A phenylalanine at the end of a short helix marks this site on an HTH arsR-type domain-containing protein from Candidatus Woesearchaeota. The binder facing it is a three-helix miniprotein of 67 residues. All structures and outcomes here are computed from models of the interface, not measured.

Target: MRCKIKGVVHKKIHSNYKKYINKLIFLNIMPEQLSSFRIVFGNTPTVKVLDFLLEHREFDYSLTEIARNADVGWSTLYQFWPGFVKLGLVKKTRNIGRATLYKLDEKNSLVKGLIELDRKVSEVMVEKELSKRSFVKVKH

Starting binder: MKLSRIEEAYAEMEARIAEMDEEQAERLLIRMLARLARYANSGYFPPLEEILEDFLEIVEEVIEEEQ

Backbone model:
Amino acid sequence: MRCKIKGVVHKKIHSNYKKYINKLIFLNIMPEQLSSFRIVFGNTPTVKVLDFLLEHREFDYSLTEIARNADVGWSTLYQFWPGFVKLGLVKKTRNIGRATLYKLDEKNSLVKGLIELDRKVSEVMVEKELSKRSFVKVKH
Amino acid sequence: MKLSRIEEAYAEMEARIAEMDEEQAERLLIRMLARLARYANSGYFPPLEEILEDFLEIVEEVIEEEQ
Repeated sequence: MRCKIKGVVHKKIHSNYKKYINKLIFLNIMPEQLSSFRIVFGNTPTVKVLDFLLEHREFDYSLTEIARNADVGWSTLYQFWPGFVKLGLVKKTRNIGRATLYKLDEKNSLVKGLIELDRKVSEVMVEKELSKRSFVKVKH
Repeated sequence: MKLSRIEEAYAEMEARIAEMDEEQAERLLIRMLARLARYANSGYFPPLEEILEDFLEIVEEVIEEEQ
């Protein structure tokens, strides 16, 4: 019957600082699960890049920045990036000097589906984490 | 309560995907993305447990293929 435990969680008081701290604590609590997205798709270089782009959808990045932040080798990223472009997963946004910047193409159905899946998985992971914290939940 | 089914599906997927070679993992990813696009285009996005059941069917298909 309880389908929305996260709906009862204490989201109302999170600031940037508190959200950032909770993210660090969450990572320490679940070291074997690097991210919810990687549980579903595995931990390959391709998936690591998709996970980074999903987490940082508001900004565009150069391939150098993507490789660095996703912890993927440049030569490996170079090999599969044309496939991402052909599938329409990513789009070129602008050039800054010699660098081309990219981001997820949120108009593409593949990307829309991926975003919605990531949301559903994240909801389950938050619900699971809050269940663990129920024993330490204190009144004000 | 669907959490136990979700956790079971995650465990099975993790085990199966860990045994895949790179070609199998790529085929799985493409088919899972195609399935997600079908949900998005149809306007019906099922609950996570149904999505994972669909994904497990795709995993079995990829494993059973001779490639």

That phenylalanine is the target's F41. Substitutions are always in the binder, and each mutant is compared with the working design, the best so far.

## Position 48

What does L48->F do in helix 3? It is predicted to impair binding severely. The leucine rests against the target's K120, V121 and V124, whereas the mutant cannot be placed reliably. The ring is probably too bulky for this spot, so leucine stays.

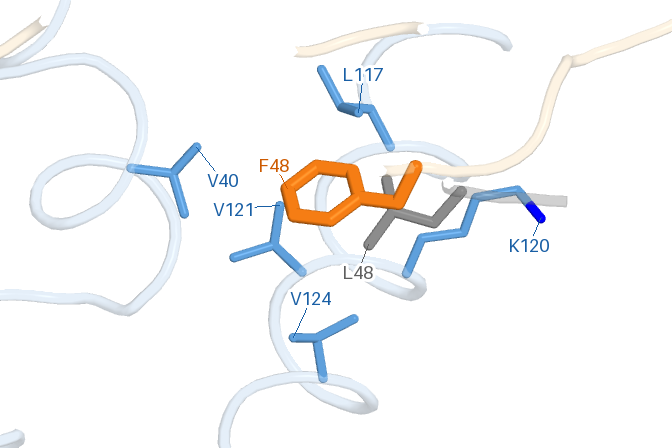
L48->F beside target K120, V121 and V124, with the old side chain gray, the new one orange and target residues blue. These views use one predicted model apiece and draw its polar contacts as dashes; a bond that most other predictions lack is treated as absent in the text.

## Positions 13, 14 and 66

How do M13->L, E14->Q and E66->D fare? The mutant is predicted to bind more tightly and becomes the working design. In helix 1, L13 only grazes the target's V40, which methionine lay against. Position 14, previously without a lasting contact, now hydrogen-bonds to the backbone of target I39, while position 66 remains uninvolved. Glutamine's amide can donate a bond that glutamate cannot, a plausible benefit, though the binder also repositions.

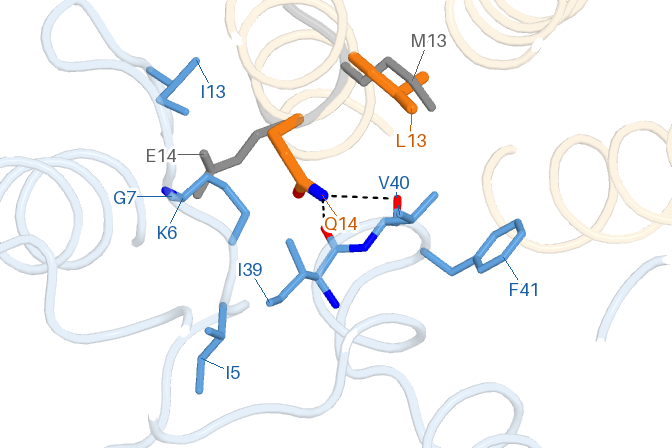
E14->Q and M13->L near target I39, V40 and F41, with the old binder laid onto the new pose.

## Position 33

What follows from L33->P in helix 2? Binding becomes far less likely, by the model. Leucine meets the target's L114, but with proline no dependable complex emerges. Proline lacks a backbone NH and probably distorts the helix while removing a nonpolar contact.

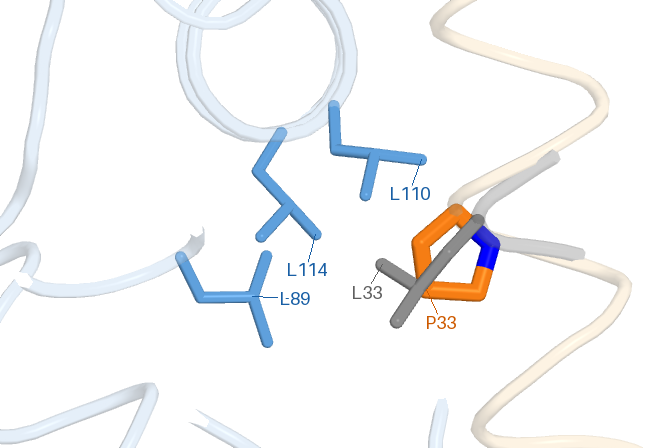
L33->P near target L110 and L114, with the mutant laid onto the earlier pose.

## Positions 6, 7, 10 and 18

What happens when helix 1 takes I6->R, E7->Q, Y10->H and A18->P? Predicted binding weakens, and the mutant is dropped. R6 keeps isoleucine's contact with target V124, but Q7 loses the salt bridge to K128. H10 touches the target's M30 and I39, giving up tyrosine's contact with V40 and its hydrogen bond to the I39 backbone. Position 18 stays uninvolved. The binder moves, bringing its L3 against target I25, and no single cause can be isolated.

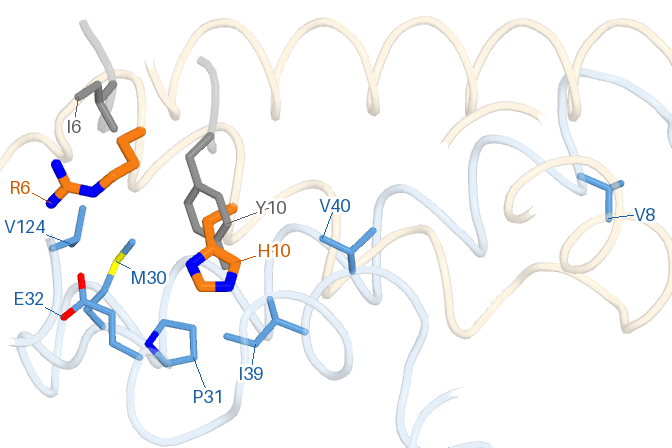
Y10->H and I6->R with target M30, I39, V40 and V124.

## Position 37

How does A37->G in helix 2 turn out? It is predicted to improve binding and is carried forward. Alanine sits against the target's S109 and L110, which glycine hardly reaches. Losing contact does not explain a gain, although removing the methyl may let the binder settle into its new position.

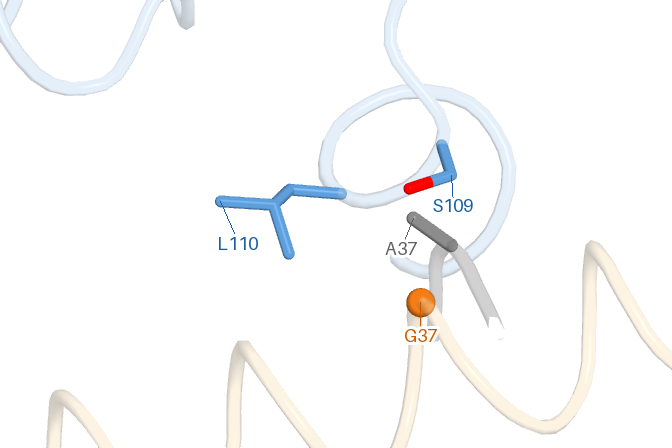
A37->G opposite target S109 and L110.

## Positions 17, 23 and 36

What comes of I17->F, E23->K and L36->P? The model makes this mutant much less likely to bind and finds no reliable placement. In the working design, I17 brushes the target's K18, I21 and N22, E23 has no regular partner, and L36 covers target G113 and L117. A proline inside helix 2 is the likeliest culprit, though it is not tested alone.

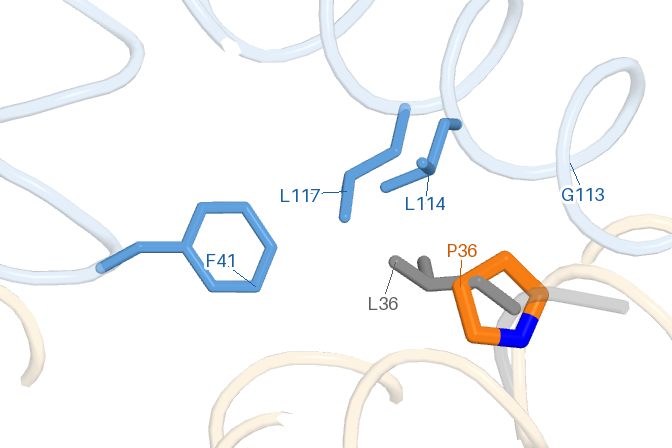
L36->P among target F41, G113, L114 and L117.

## Positions 7, 10, 34 and 51

What is the effect of E7->F, Y10->F, A34->M and I51->V? Predicted binding is far tighter, and all four enter the working design. F7 trades the salt bridge with target K128 for packing against V124, M125 and K128. F10 keeps target I39 and exchanges I29 for V121 and M125. M34 reaches target L110, where alanine had no partner, while V51 loses K120 and just skims L117.

As the binder resettles, its L3, Q14 and I17 gain packing against target E127, I39 and F41, respectively. Broader nonpolar coverage probably outweighs the lost charge pair, but the credit belongs to the set.

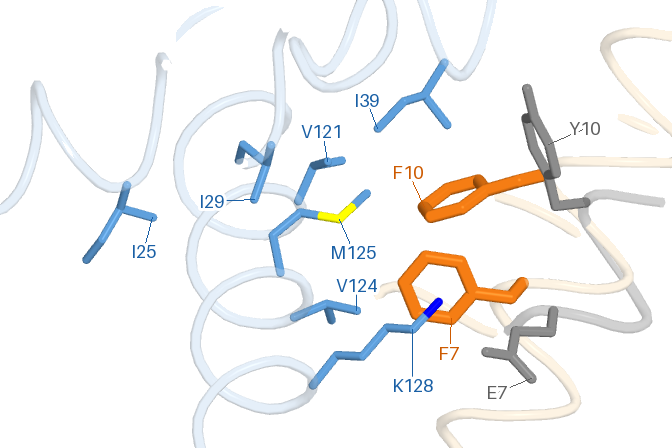
Y10->F and E7->F with target I39, V121, V124, M125 and K128.

## Positions 13, 14, 37 and 45

Where do L13->Q, Q14->F, G37->P and F45->I lead? They are predicted to weaken binding sharply, leaving no credible complex. L13 and G37 make only faint contacts, but Q14 hydrogen-bonds to the backbone of target R38 and I39, which a phenylalanine side chain cannot do. Binder F45 spans target G113, E116, L117 and K120. Lost bonds, a smaller side chain at 45 and proline in helix 2 could all contribute.

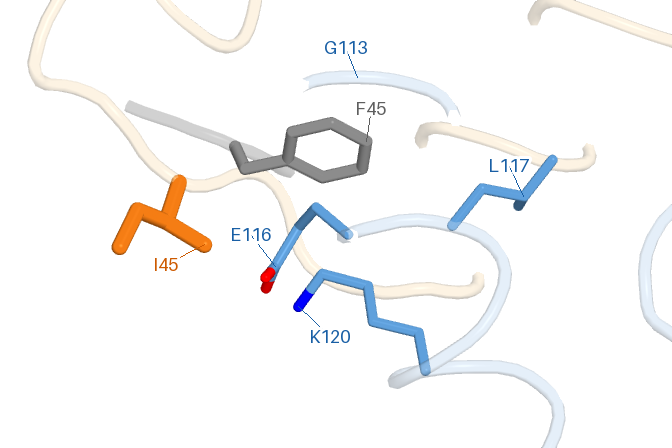
F45->I near target G113, E116, L117 and K120, with the mutant laid onto the earlier pose.

## Position 3

What about L3->M, early in helix 1? Predicted binding is essentially unchanged, so leucine remains. Methionine keeps the contacts with target E127 and K128 and adds V124. Either nonpolar side chain seems adequate at this edge.

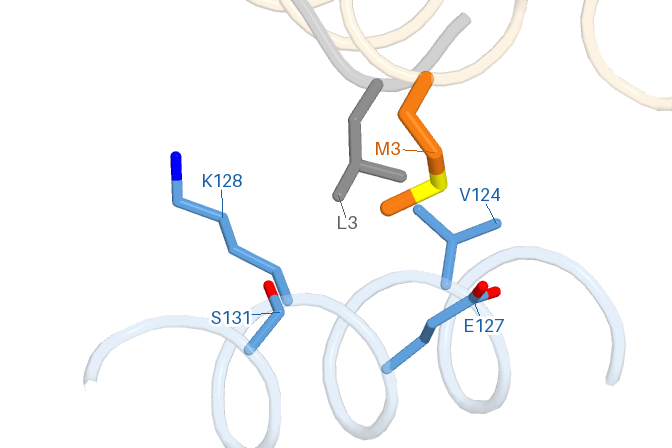
L3->M beside target V124, E127 and K128.

## Position 17

What does I17->Y do to helix 1's fit? The mutant is more likely to bind, by the model, and takes over as the working design. Isoleucine meets only target F41, whereas tyrosine lies across V40, F41 and G42 and hydrogen-bonds to the V40 backbone. A broad ring with a polar tip seems to suit this helix end, even though binder F10 loses target V121 and binder L33 loses L110.

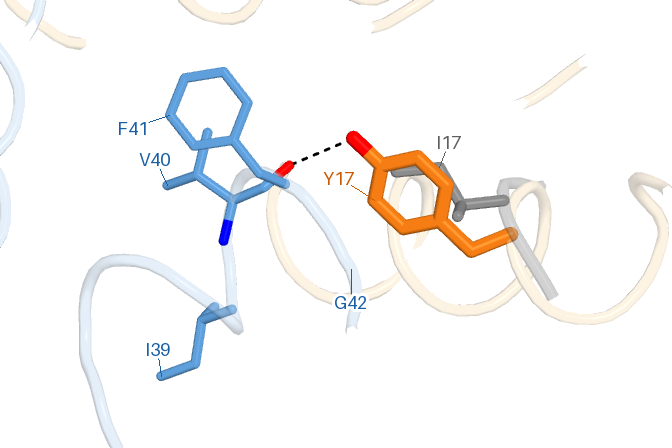
I17->Y with target V40, F41 and G42, the old binder laid onto the new pose.

## Positions 22, 26 and 45

How does the binder respond to E22->R, E26->D and F45->M? The predicted affinity stays about level, and none is kept. Both glutamates have only marginal contacts, while R22 leans on target P45 and D26 hydrogen-bonds to target T46. M45 retains phenylalanine's partners, suggesting that a ring is not essential there. Binder F7, Y17 and L33 also gain contacts, without evident net benefit.

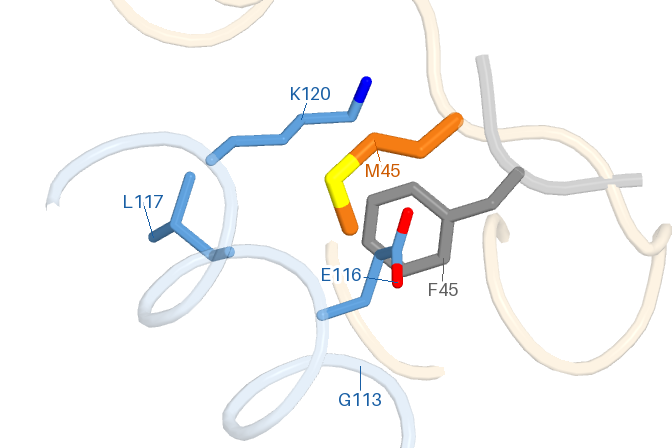
F45->M against target G113, E116, L117 and K120.

## Position 45

What happens with F45->E, in the loop after helix 2? The model expects much weaker binding. Packing across target G113, E116, L117 and K120 gives way to a negative charge near E116, so repulsion and lost nonpolar contact probably combine. Binder A40 also loses target K112, and a new backbone hydrogen bond from binder P46 to K120 does not compensate.

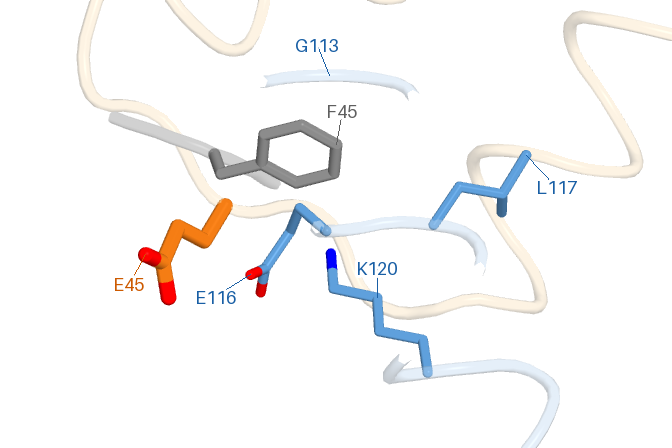
F45->E near target G113, E116, L117 and K120.

## Position 26

What does E26->Q change in helix 2? Predicted binding hardly moves, and glutamate is retained. Its slight contact with target T46 disappears, while a repositioning brings binder L33 against target L110. The charge here appears unimportant.

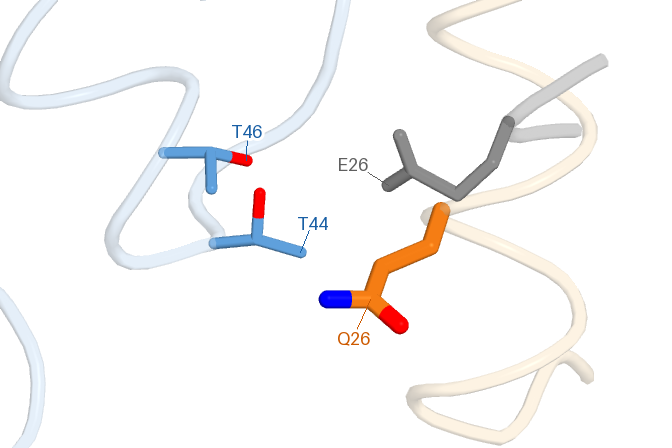
E26->Q near target T44 and T46.

## Positions 29, 36 and 48

How do L29->R, L36->M and L48->R work out? Together they are predicted to impair binding greatly, with no trustworthy placement. L29 normally meets the target's F41, V47 and L50, L36 its F41, G113, L114 and L117, and L48 its K120, V121 and V124. Arginines probably suit these largely nonpolar surfaces poorly, and methionine's own effect is unknown.

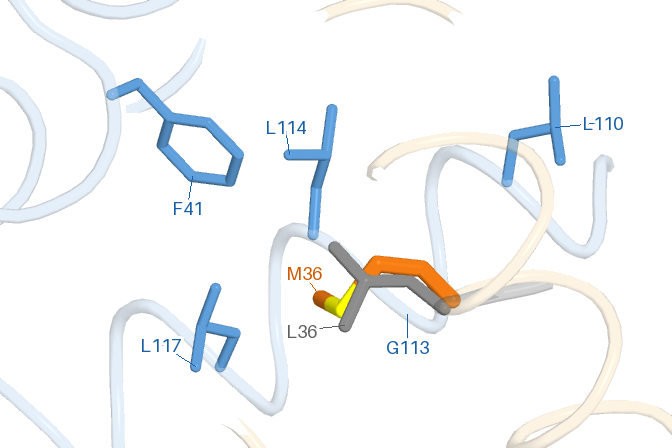
L36->M near target F41, G113, L114 and L117, with the mutant laid onto the earlier pose.

## Positions 14, 17 and 33

What results from Q14->E, Y17->M and L33->S? The mutant is far less likely to bind, by the model, which cannot position it with confidence. Glutamate and methionine lack the donors that plausibly link binder Q14 and Y17 to the backbone of target R38, I39 and V40. Serine also offers target L114 little nonpolar surface. Any of these losses may matter.

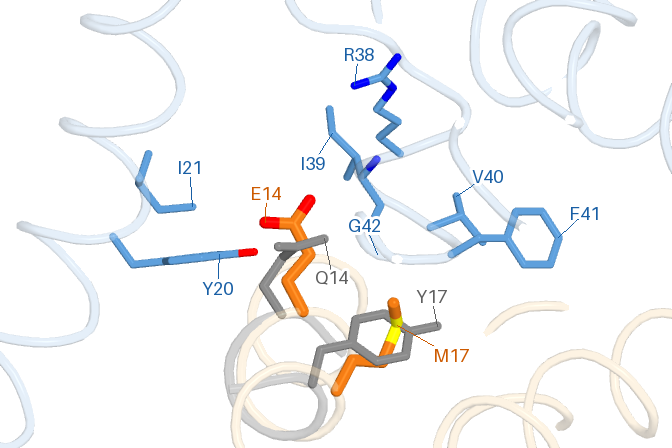
Q14->E and Y17->M near target R38, I39 and V40, with the mutant laid onto the earlier pose.

## Positions 40, 48 and 52

What do A40->K, L48->A and L52->P bring? Predicted binding drops steeply, and no convincing complex forms. Binder A40 nestles against target S109 and K112, where lysine could crowd and repel. Alanine would cover less of target K120, V121 and V124 than L48 does. L52 scarcely meets target V40, but proline could disrupt helix 3. These effects cannot be separated.

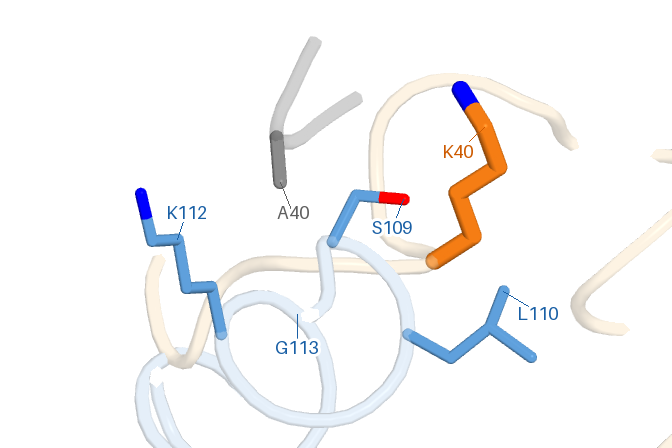
A40->K near target S109 and K112, with the mutant laid onto the earlier pose.

## What this target favors

The best design is the working design reached with I17->Y. It also carries E7->F, Y10->F, M13->L, E14->Q, A34->M, A37->G, I51->V and E66->D. It is predicted to bind far more tightly than the start, with a confidently modelled interface.

Final binder: MKLSRIFEAFAELQARYAEMDEEQAERLLIRMLMRLGRYANSGYFPPLEEVLEDFLEIVEEVIEEDQ

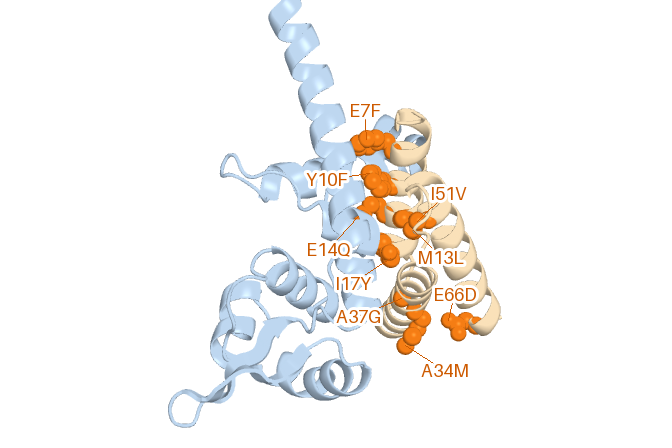
The final complex, with the target pale blue, the binder pale orange and side chains that differ from the start as orange spheres.

The predictions favor broad nonpolar coverage. Binder L29, M32, L36 and F55 surround target F41, L33 and M34 meet target L114 and L110, and F7 and F10 cover target M125 and its neighbors. Position 48 does best with leucine among the residues tried, and position 45 appears to need a sizeable nonpolar side chain, phenylalanine or methionine.

The favored polar contacts run from binder Q14 and Y17 to the backbone of target R38, I39 and V40, with another from binder N41 to target S109. Glycine is preferred to alanine at binder position 37, while positions 3 and 26 tolerate similar replacements. The models argue against negative charge beside target E116 and extra bulk at binder position 48. They also suggest avoiding prolines within helices and charged or small polar replacements for the interface leucines.